Substitutions in a minibinder against a proteasome PCI domain

Target, the PCI domain of Arabidopsis thaliana 26S proteasome non-ATPase regulatory subunit 13 homolog B: FSEFYKNALLYLAYTSVDSLSESFKLDLAFDLSLSALLGENIYNFGELLAHPILKSLLGTNVEWLYHILQAFNHGDLVQYQELCRVHNASLSAQPALVENEKKLLEKINILCLIEIIFSRPAEDRTIPLSVIAERTKLSIEDVEHLLMKSLSVHLIEGILDQVNGTVYVSWAQP

Starting binder, 67 residues: MEREEALREAFDLMRSQIESGRYDMTEVFQVFMRLGLTEDELLNTFVKARAAAEPVLAEKRREKRRQ

Folding the sequences together gives this model.
Amino acid sequence: FSEFYKNALLYLAYTSVDSLSESFKLDLAFDLSLSALLGENIYNFGELLAHPILKSLLGTNVEWLYHILQAFNHGDLVQYQELCRVHNASLSAQPALVENEKKLLEKINILCLIEIIFSRPAEDRTIPLSVIAERTKLSIEDVEHLLMKSLSVHLIEGILDQVNGTVYVSWAQP
Amino acid sequence: MEREEALREAFDLMRSQIESGRYDMTEVFQVFMRLGLTEDELLNTFVKARAAAEPVLAEKRREKRRQ
Repeated sequence: FSEFYKNALLYLAYTSVDSLSESFKLDLAFDLSLSALLGENIYNFGELLAHPILKSLLGTNVEWLYHILQAFNHGDLVQYQELCRVHNASLSAQPALVENEKKLLEKINILCLIEIIFSRPAEDRTIPLSVIAERTKLSIEDVEHLLMKSLSVHLIEGILDQVNGTVYVSWAQP
Repeated sequence: MEREEALREAFDLMRSQIESGRYDMTEVFQVFMRLGLTEDELLNTFVKARAAAEPVLAEKRREKRRQ
């Protein structure tokens, strides 16, 4: 997924969208969207969502994919879960999404954590684990695992304090 | 080093840091990488170390409430 995503964006950097057929644009937009969601180490969706090719999804029977990308871009777990409920039939028809459901949930939880970190004042670097747990709907133990996973993919650095139930975030990827 | 010995060393490090209230995620991750341990082994070891540290954490939390 990640290699397709990078190669397709490179192709589009040197190709005018106006030169492409509507069916090709839709197919490419669909494949880009899946590749972004399922790609290893892809955690930034703003560039993709700003690209004209992605507008090809709007007004089609795959428009739900555009809205999922928006939820990921905003780290909006609640919206992602609602979209999965409303569009269950469409998502269940996509083998790649069905087979990687846990991977998608992990990625949106990481993005939700990043949103929590950046929504706080810059000087407020110590975050109660309970705040993260409430926002992500995770147990404290699962929040600890989420933090360690986020570090392993180089999105955060910090120190856990299990005595006080906090994390000090010394760095996070913008 | 034997893999089981590396896991035991990693467990002791994790447990000690959890008990102190200063679990440096970057430091621990780097130790696991240097020992040739996987991310799955890190997470599994953390589950065990966190559980083993709970009596010490519970005592420290009680002491802080009295202050």

The target site comprised a helical face from Glu144 to Ser152, a strand from Glu157 to Asp161, and loops bearing His154 and Gln162 to Asn164. The binder met it with three helices and a short strand. Residues numbered above 100 belong to the target, and all substitutions were in the binder. Every structure and binding outcome here was computed, not measured. Each design was compared with its template, the best design up to that point.

Glutamine in place of Met25 made predicted binding far weaker. From the second helix, methionine had nestled against Leu147, Met148, Leu151 and Leu160 while its backbone hydrogen-bonded to Gly158. The variant could not be placed reliably, suggesting that a polar amide suited this hydrophobic patch poorly.

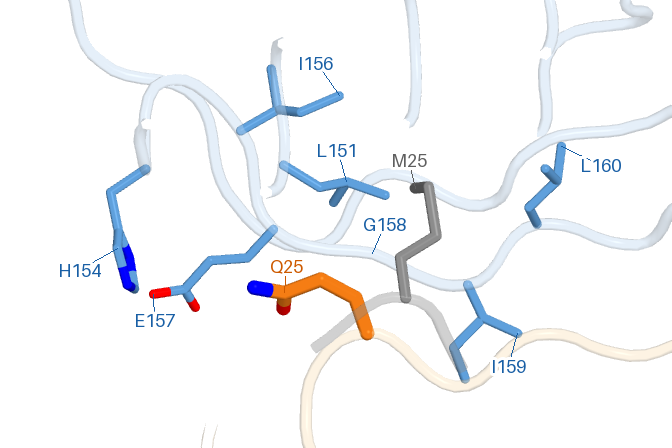
Glutamine (orange) in place of Met25 (gray), with target residues in blue, including Leu151, Gly158 and Leu160. Only one of the repeated predictions is pictured each time, with dashes for its possible hydrogen bonds; only those that persist from model to model count as bonds in the text.

With methionine in place of Phe46, predicted binding was far weaker. The ring, on the third helix, had rested against Glu144, His145 and Met148; methionine kept the latter two. A flexible chain probably replaced the broad aromatic surface poorly, despite being hydrophobic.

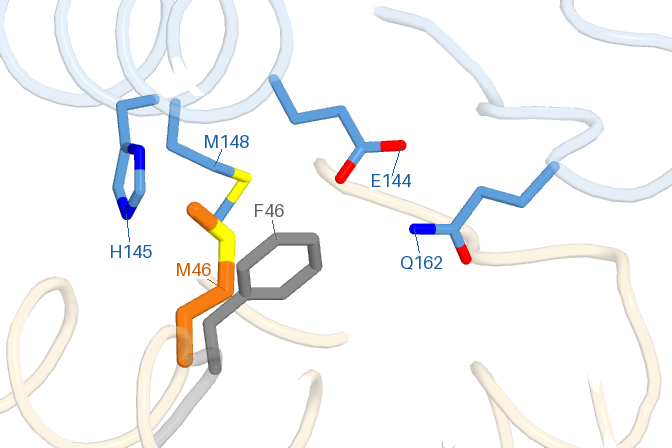
Methionine in place of Phe46, with target Glu144, His145, Met148 and Gln162.

Valine in place of Asp24, arginine in place of Phe46 and glutamate in place of Arg61 gave much weaker predicted binding. The original residues had engaged Ile159, the target helix and the Gln162 backbone, respectively. No dependable pose emerged, and the loss could not be assigned to one substitution.

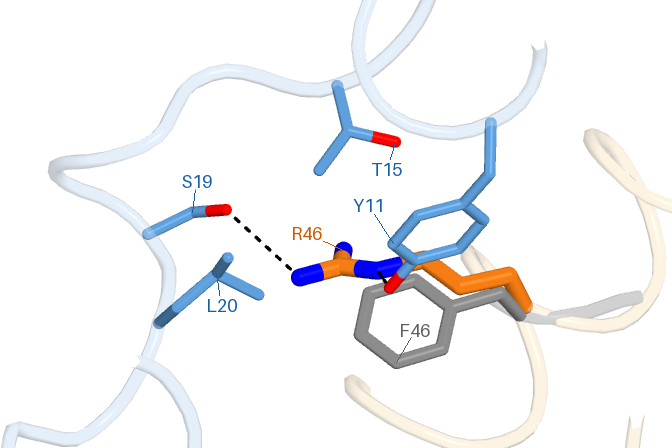
Arginine in place of Phe46, with the template overlaid on the new pose and target Tyr11, Thr15, Ser19 and Leu20 drawn.

Isoleucine in place of Gly21 left predicted binding far weaker. The loop glycine had only grazed the target, whereas isoleucine touched Val163 and formed a backbone hydrogen bond with Gln162. However, Tyr23 lost Met148 and Met25 lost Leu151. A branched residue may have strained the approach to the binder's strand.

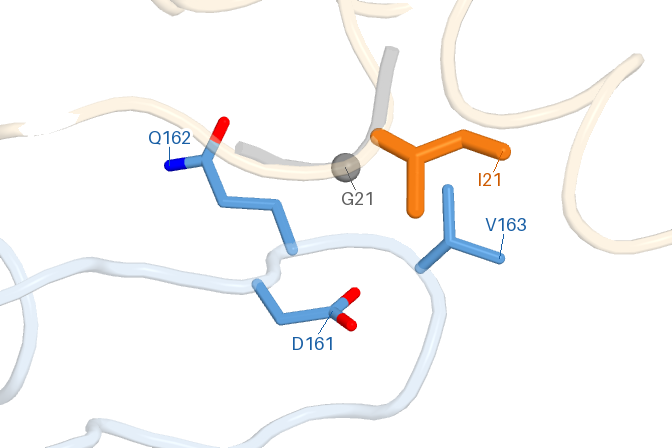
Isoleucine in place of Gly21, with target Asp161, Gln162 and Val163.

Tyrosine in place of Phe29 made predicted binding stronger, and this design became the template. The second-helix ring stayed against Leu151 and Ser152 and now reached His154, while Gly21 gained backbone hydrogen bonds with Gln162 and Val163. The added hydroxyl may have suited this partly polar edge of the site.

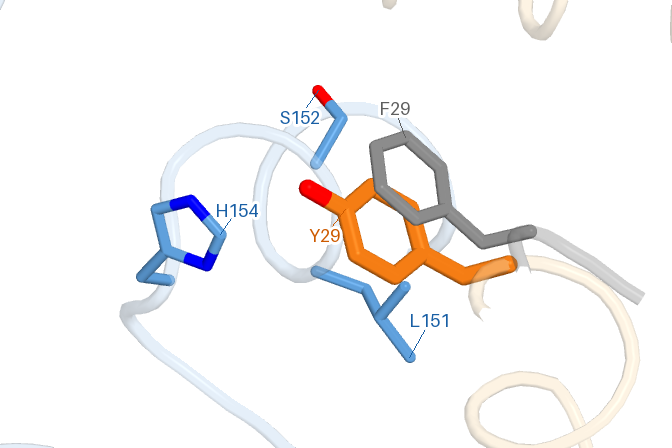
Tyrosine in place of Phe29, with target Leu151, Ser152 and His154.

Leucine in place of both Tyr23 and Thr26, with tyrosine in place of Phe46, left predicted binding about the same. Leu23 preserved the strand's contacts with Met148 and Leu160, while Leu26 lost threonine's hydrogen bond to Gly158. Tyr46 gave up Glu144 and His145 but kept Met148 and hydrogen-bonded to Gln162, hinting that a ring mattered more there than its exact partners.

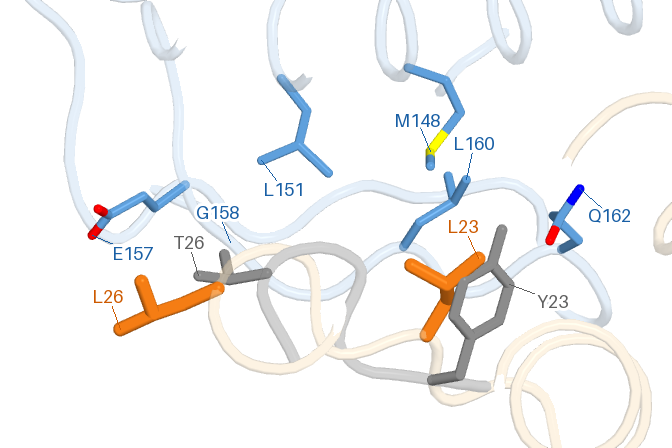
Leucines in place of Tyr23 and Thr26, with target Met148, Glu157, Gly158 and Leu160.

A design with histidine in place of Arg3, phenylalanine in place of Tyr23 and glycine in place of Glu39 had slightly stronger predicted binding and became the template. Position 3 made no lasting contact, Phe23 retained Met148 and Leu160, and Gly39 largely withdrew from Ser152. Elsewhere, Met25 gained Leu151 and Ile156, and the Thr26 backbone bonded to Gly158. Closer seating may have helped, but no substitution could be credited alone.

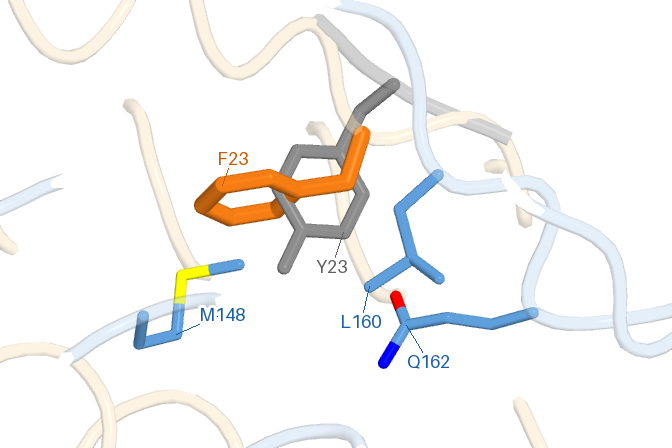
Phenylalanine in place of Tyr23, with target Met148, Leu160 and Gln162.

Tyrosine in place of Phe23, phenylalanine in place of Tyr29 and leucine in place of Lys60 hardly altered predicted binding. Position 23 kept its contacts, Phe29 exchanged His154 for Ser152, and Leu60 lay against Val163 as lysine had. The earlier advantage of Tyr29 was not evident in this combination.

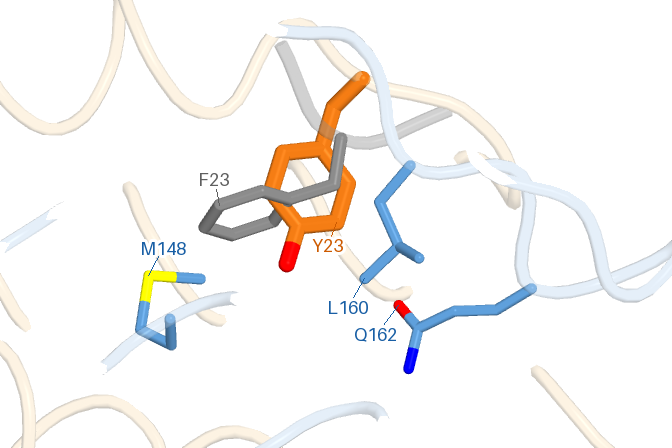
Tyrosine in place of Phe23, with target Met148, Leu160 and Gln162.

With valine in place of Leu43, predicted binding was essentially unchanged. This third-helix position kept Lys149 but traded Met148 and Ser152 for His145. Neighboring Leu42 took up Met148 and Asp40 formed a salt bridge with Lys149, possibly compensating for the shorter side chain.

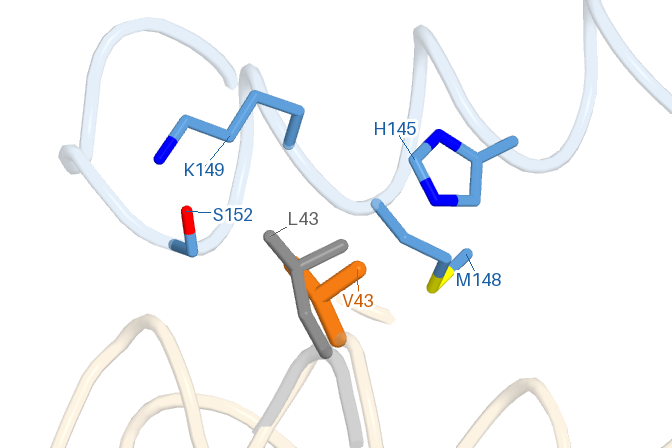
Valine in place of Leu43, with target His145, Met148, Lys149 and Ser152.

Glutamine in place of Leu43 made no appreciable difference to predicted binding. Of leucine's partners, only Lys149 remained, and Leu42 again covered Met148. Position 43 thus appeared to tolerate the amide that position 25 had not.

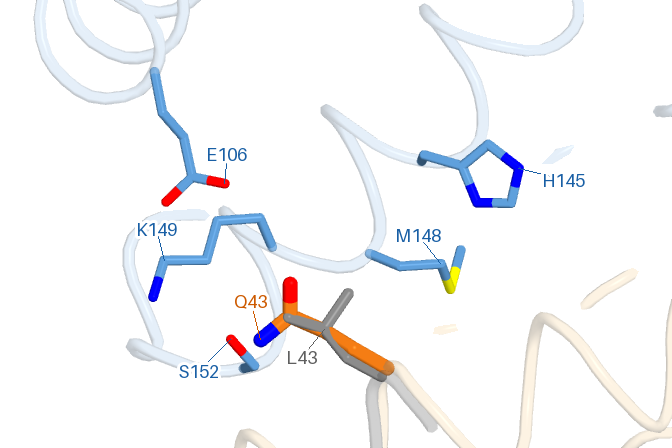
Glutamine in place of Leu43, with target His145, Met148, Lys149 and Ser152.

Tyrosine in place of Arg61 left predicted binding level with the template. Late in the third helix, it retained a hydrogen bond to the Gln162 backbone and lay against Gln162 and Val163. That packing may have offset the loss of arginine's salt bridge with Glu144.

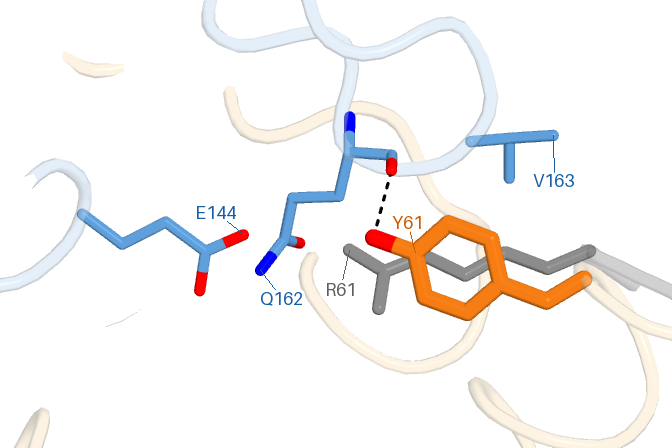
Tyrosine in place of Arg61, with target Glu144, Gln162 and Val163.

Combining glutamine in place of Tyr29, leucine in place of Gly39 and tyrosine in place of Leu42 gave similar predicted binding. Gln29 kept Leu151 but lost His154, Leu39 reached Ser152, and Tyr42 shifted from Ser152 to Met148 while retaining Leu151. Gains along the target helix may have balanced losses elsewhere.

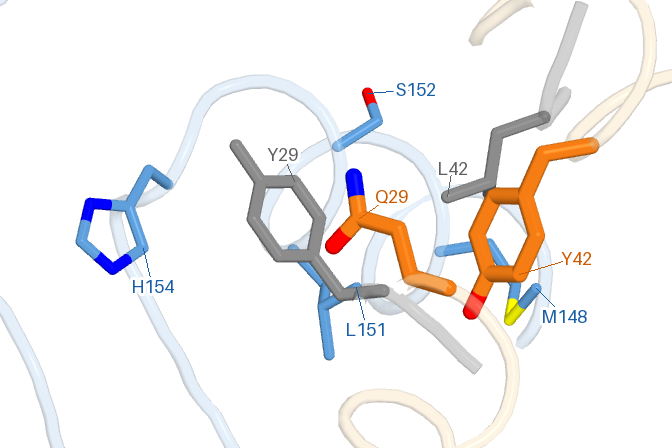
Tyrosine in place of Leu42 and glutamine in place of Tyr29, with target Met148, Leu151, Ser152 and His154.

On its own, tyrosine in place of Leu42 scarcely changed predicted binding. The ring again met Met148 and Leu151, while Met25 gained Leu147 but lost Leu151 and Ile156. The added bulk seemed to redistribute packing without improving it.

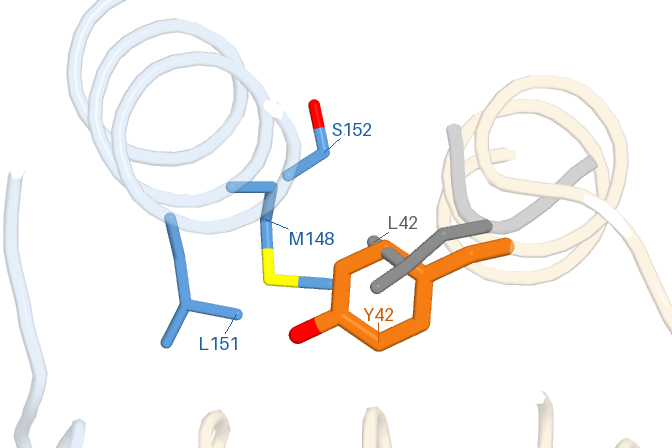
Tyrosine in place of Leu42, with target Met148, Leu151 and Ser152.

With phenylalanine in place of both Tyr29 and Leu42, and histidine in place of Lys64, predicted binding held steady. Phe29 traded His154 for Ser152, and Phe42 covered Met148 and Leu151. His64 kept Val163 and added a hydrogen bond to Asn164, perhaps worth little where water could compete.

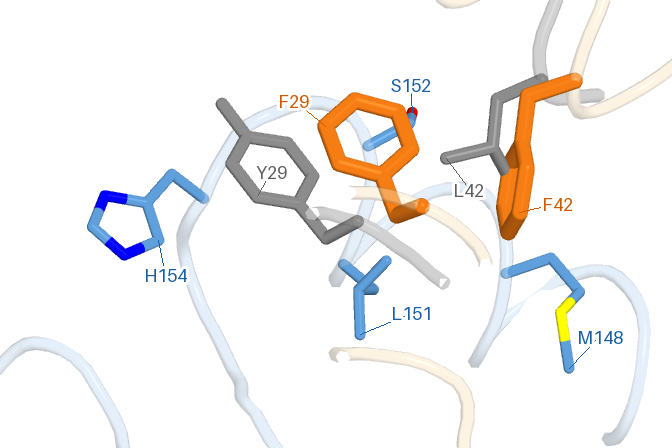
Phenylalanines in place of Leu42 and Tyr29, with target Met148, Leu151, Ser152 and His154.

Asparagine in place of Ser16, phenylalanine in place of Tyr29 and alanine in place of Leu43 yielded comparable predicted binding. Position 16 had no consistent partner, and Phe29 kept Leu151 and His154, so reaching that histidine did not require a hydroxyl. Ala43 touched only Lys149, again suggesting a permissive position.

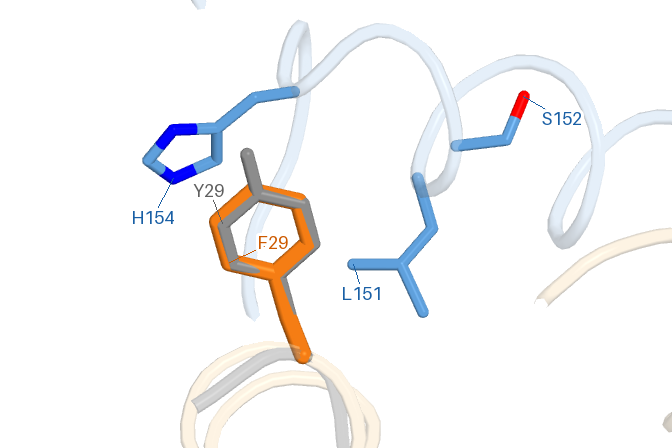
Phenylalanine in place of Tyr29, with target Leu151, Ser152 and His154.

Tyrosine in place of both Arg22 and Asp24, with histidine in place of Thr26, made predicted binding weaker. Both strand tyrosines lay against Ile159. His26 hydrogen-bonded to Glu157 but lost threonine's bonds to the Gly158 backbone, and Met25 lost Met148 and Leu160. Together, the bulky rings may have unseated the methionine.

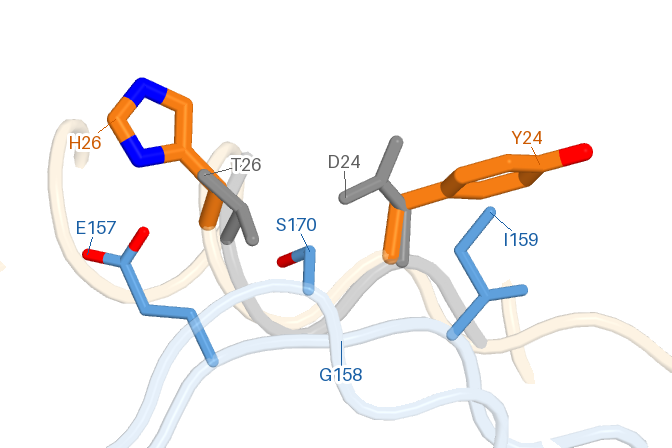
Histidine in place of Thr26 and tyrosine in place of Asp24, with target Glu157, Gly158 and Ile159.

With leucine in place of Phe23, phenylalanine in place of Leu42 and valine in place of Leu43, predicted binding was slightly stronger, and the design became the template. Leu23 preserved the strand contacts, Phe42 exchanged Ser152 for Met148, and Val43 exchanged Ser152 for His145. Tyr29 gained a hydrogen bond to the Ser152 backbone. All three new side chains touched Met148, and each had appeared in a neutral design, suggesting a modest benefit from repacking together.

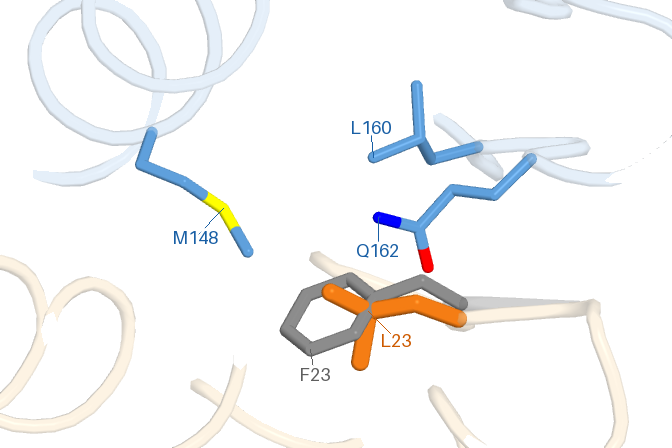
Leucine in place of Phe23, with target Met148, Leu160 and Gln162.

Threonine in place of Ile18, tryptophan in place of Arg22 and histidine in place of Lys64 left predicted binding much as before. Position 18, in the first helix, still only brushed Gln162. Trp22 added contact with Asp161 and His64 bonded to Asn164, but Tyr29 lost its bond to Ser152 and Val43 lost Met148, perhaps cancelling those gains.

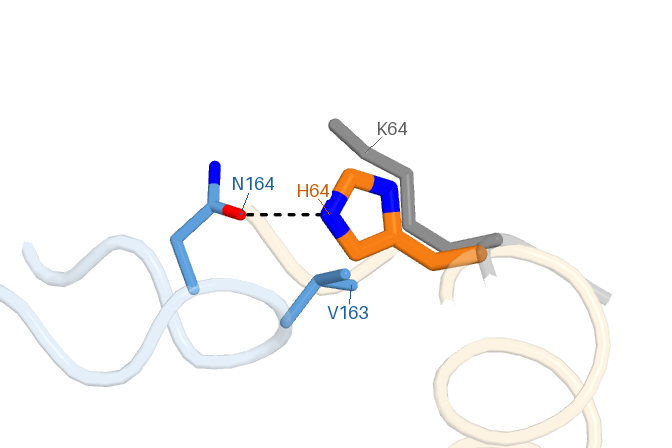
Histidine in place of Lys64, with target Val163 and Asn164.

The best design carried His3, Leu23, Tyr29, Gly39, Phe42 and Val43. Its interface was modelled with confidence, and its predicted binding was far stronger than that of the starting binder.

Its sequence was: MEHEEALREAFDLMRSQIESGRLDMTEVYQVFMRLGLTGDEFVNTFVKARAAAEPVLAEKRREKRRQ

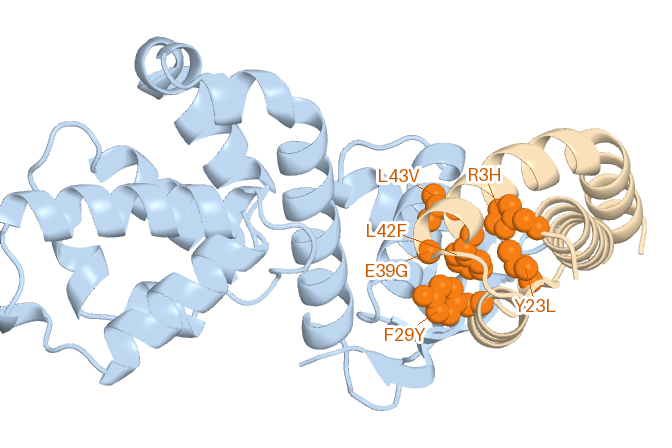
The final complex, with the target pale blue, the binder pale orange and side chains differing from the start as orange spheres.

Overall, the predictions favored backbone hydrogen bonds from binder positions 21, 23, 25 and 26 to target Gln162, Leu160 and Gly158, beside hydrophobic packing around Met148 and Leu151. The clearest preferences were glycine at 21, methionine at 25 and an aromatic ring at 46. Tyrosine at 29 helped as a single substitution, although several combinations did without it. Leucine or an aromatic residue served at 23 and 42, and threonine at 26 supplied an additional hydrogen bond. Positions 43, 60, 61 and 64 accepted the alternatives tried. The predictions argued against a polar amide at 25, a branched residue at 21, loss of the ring at 46, and bulky rings at 22, 24 and 26 together.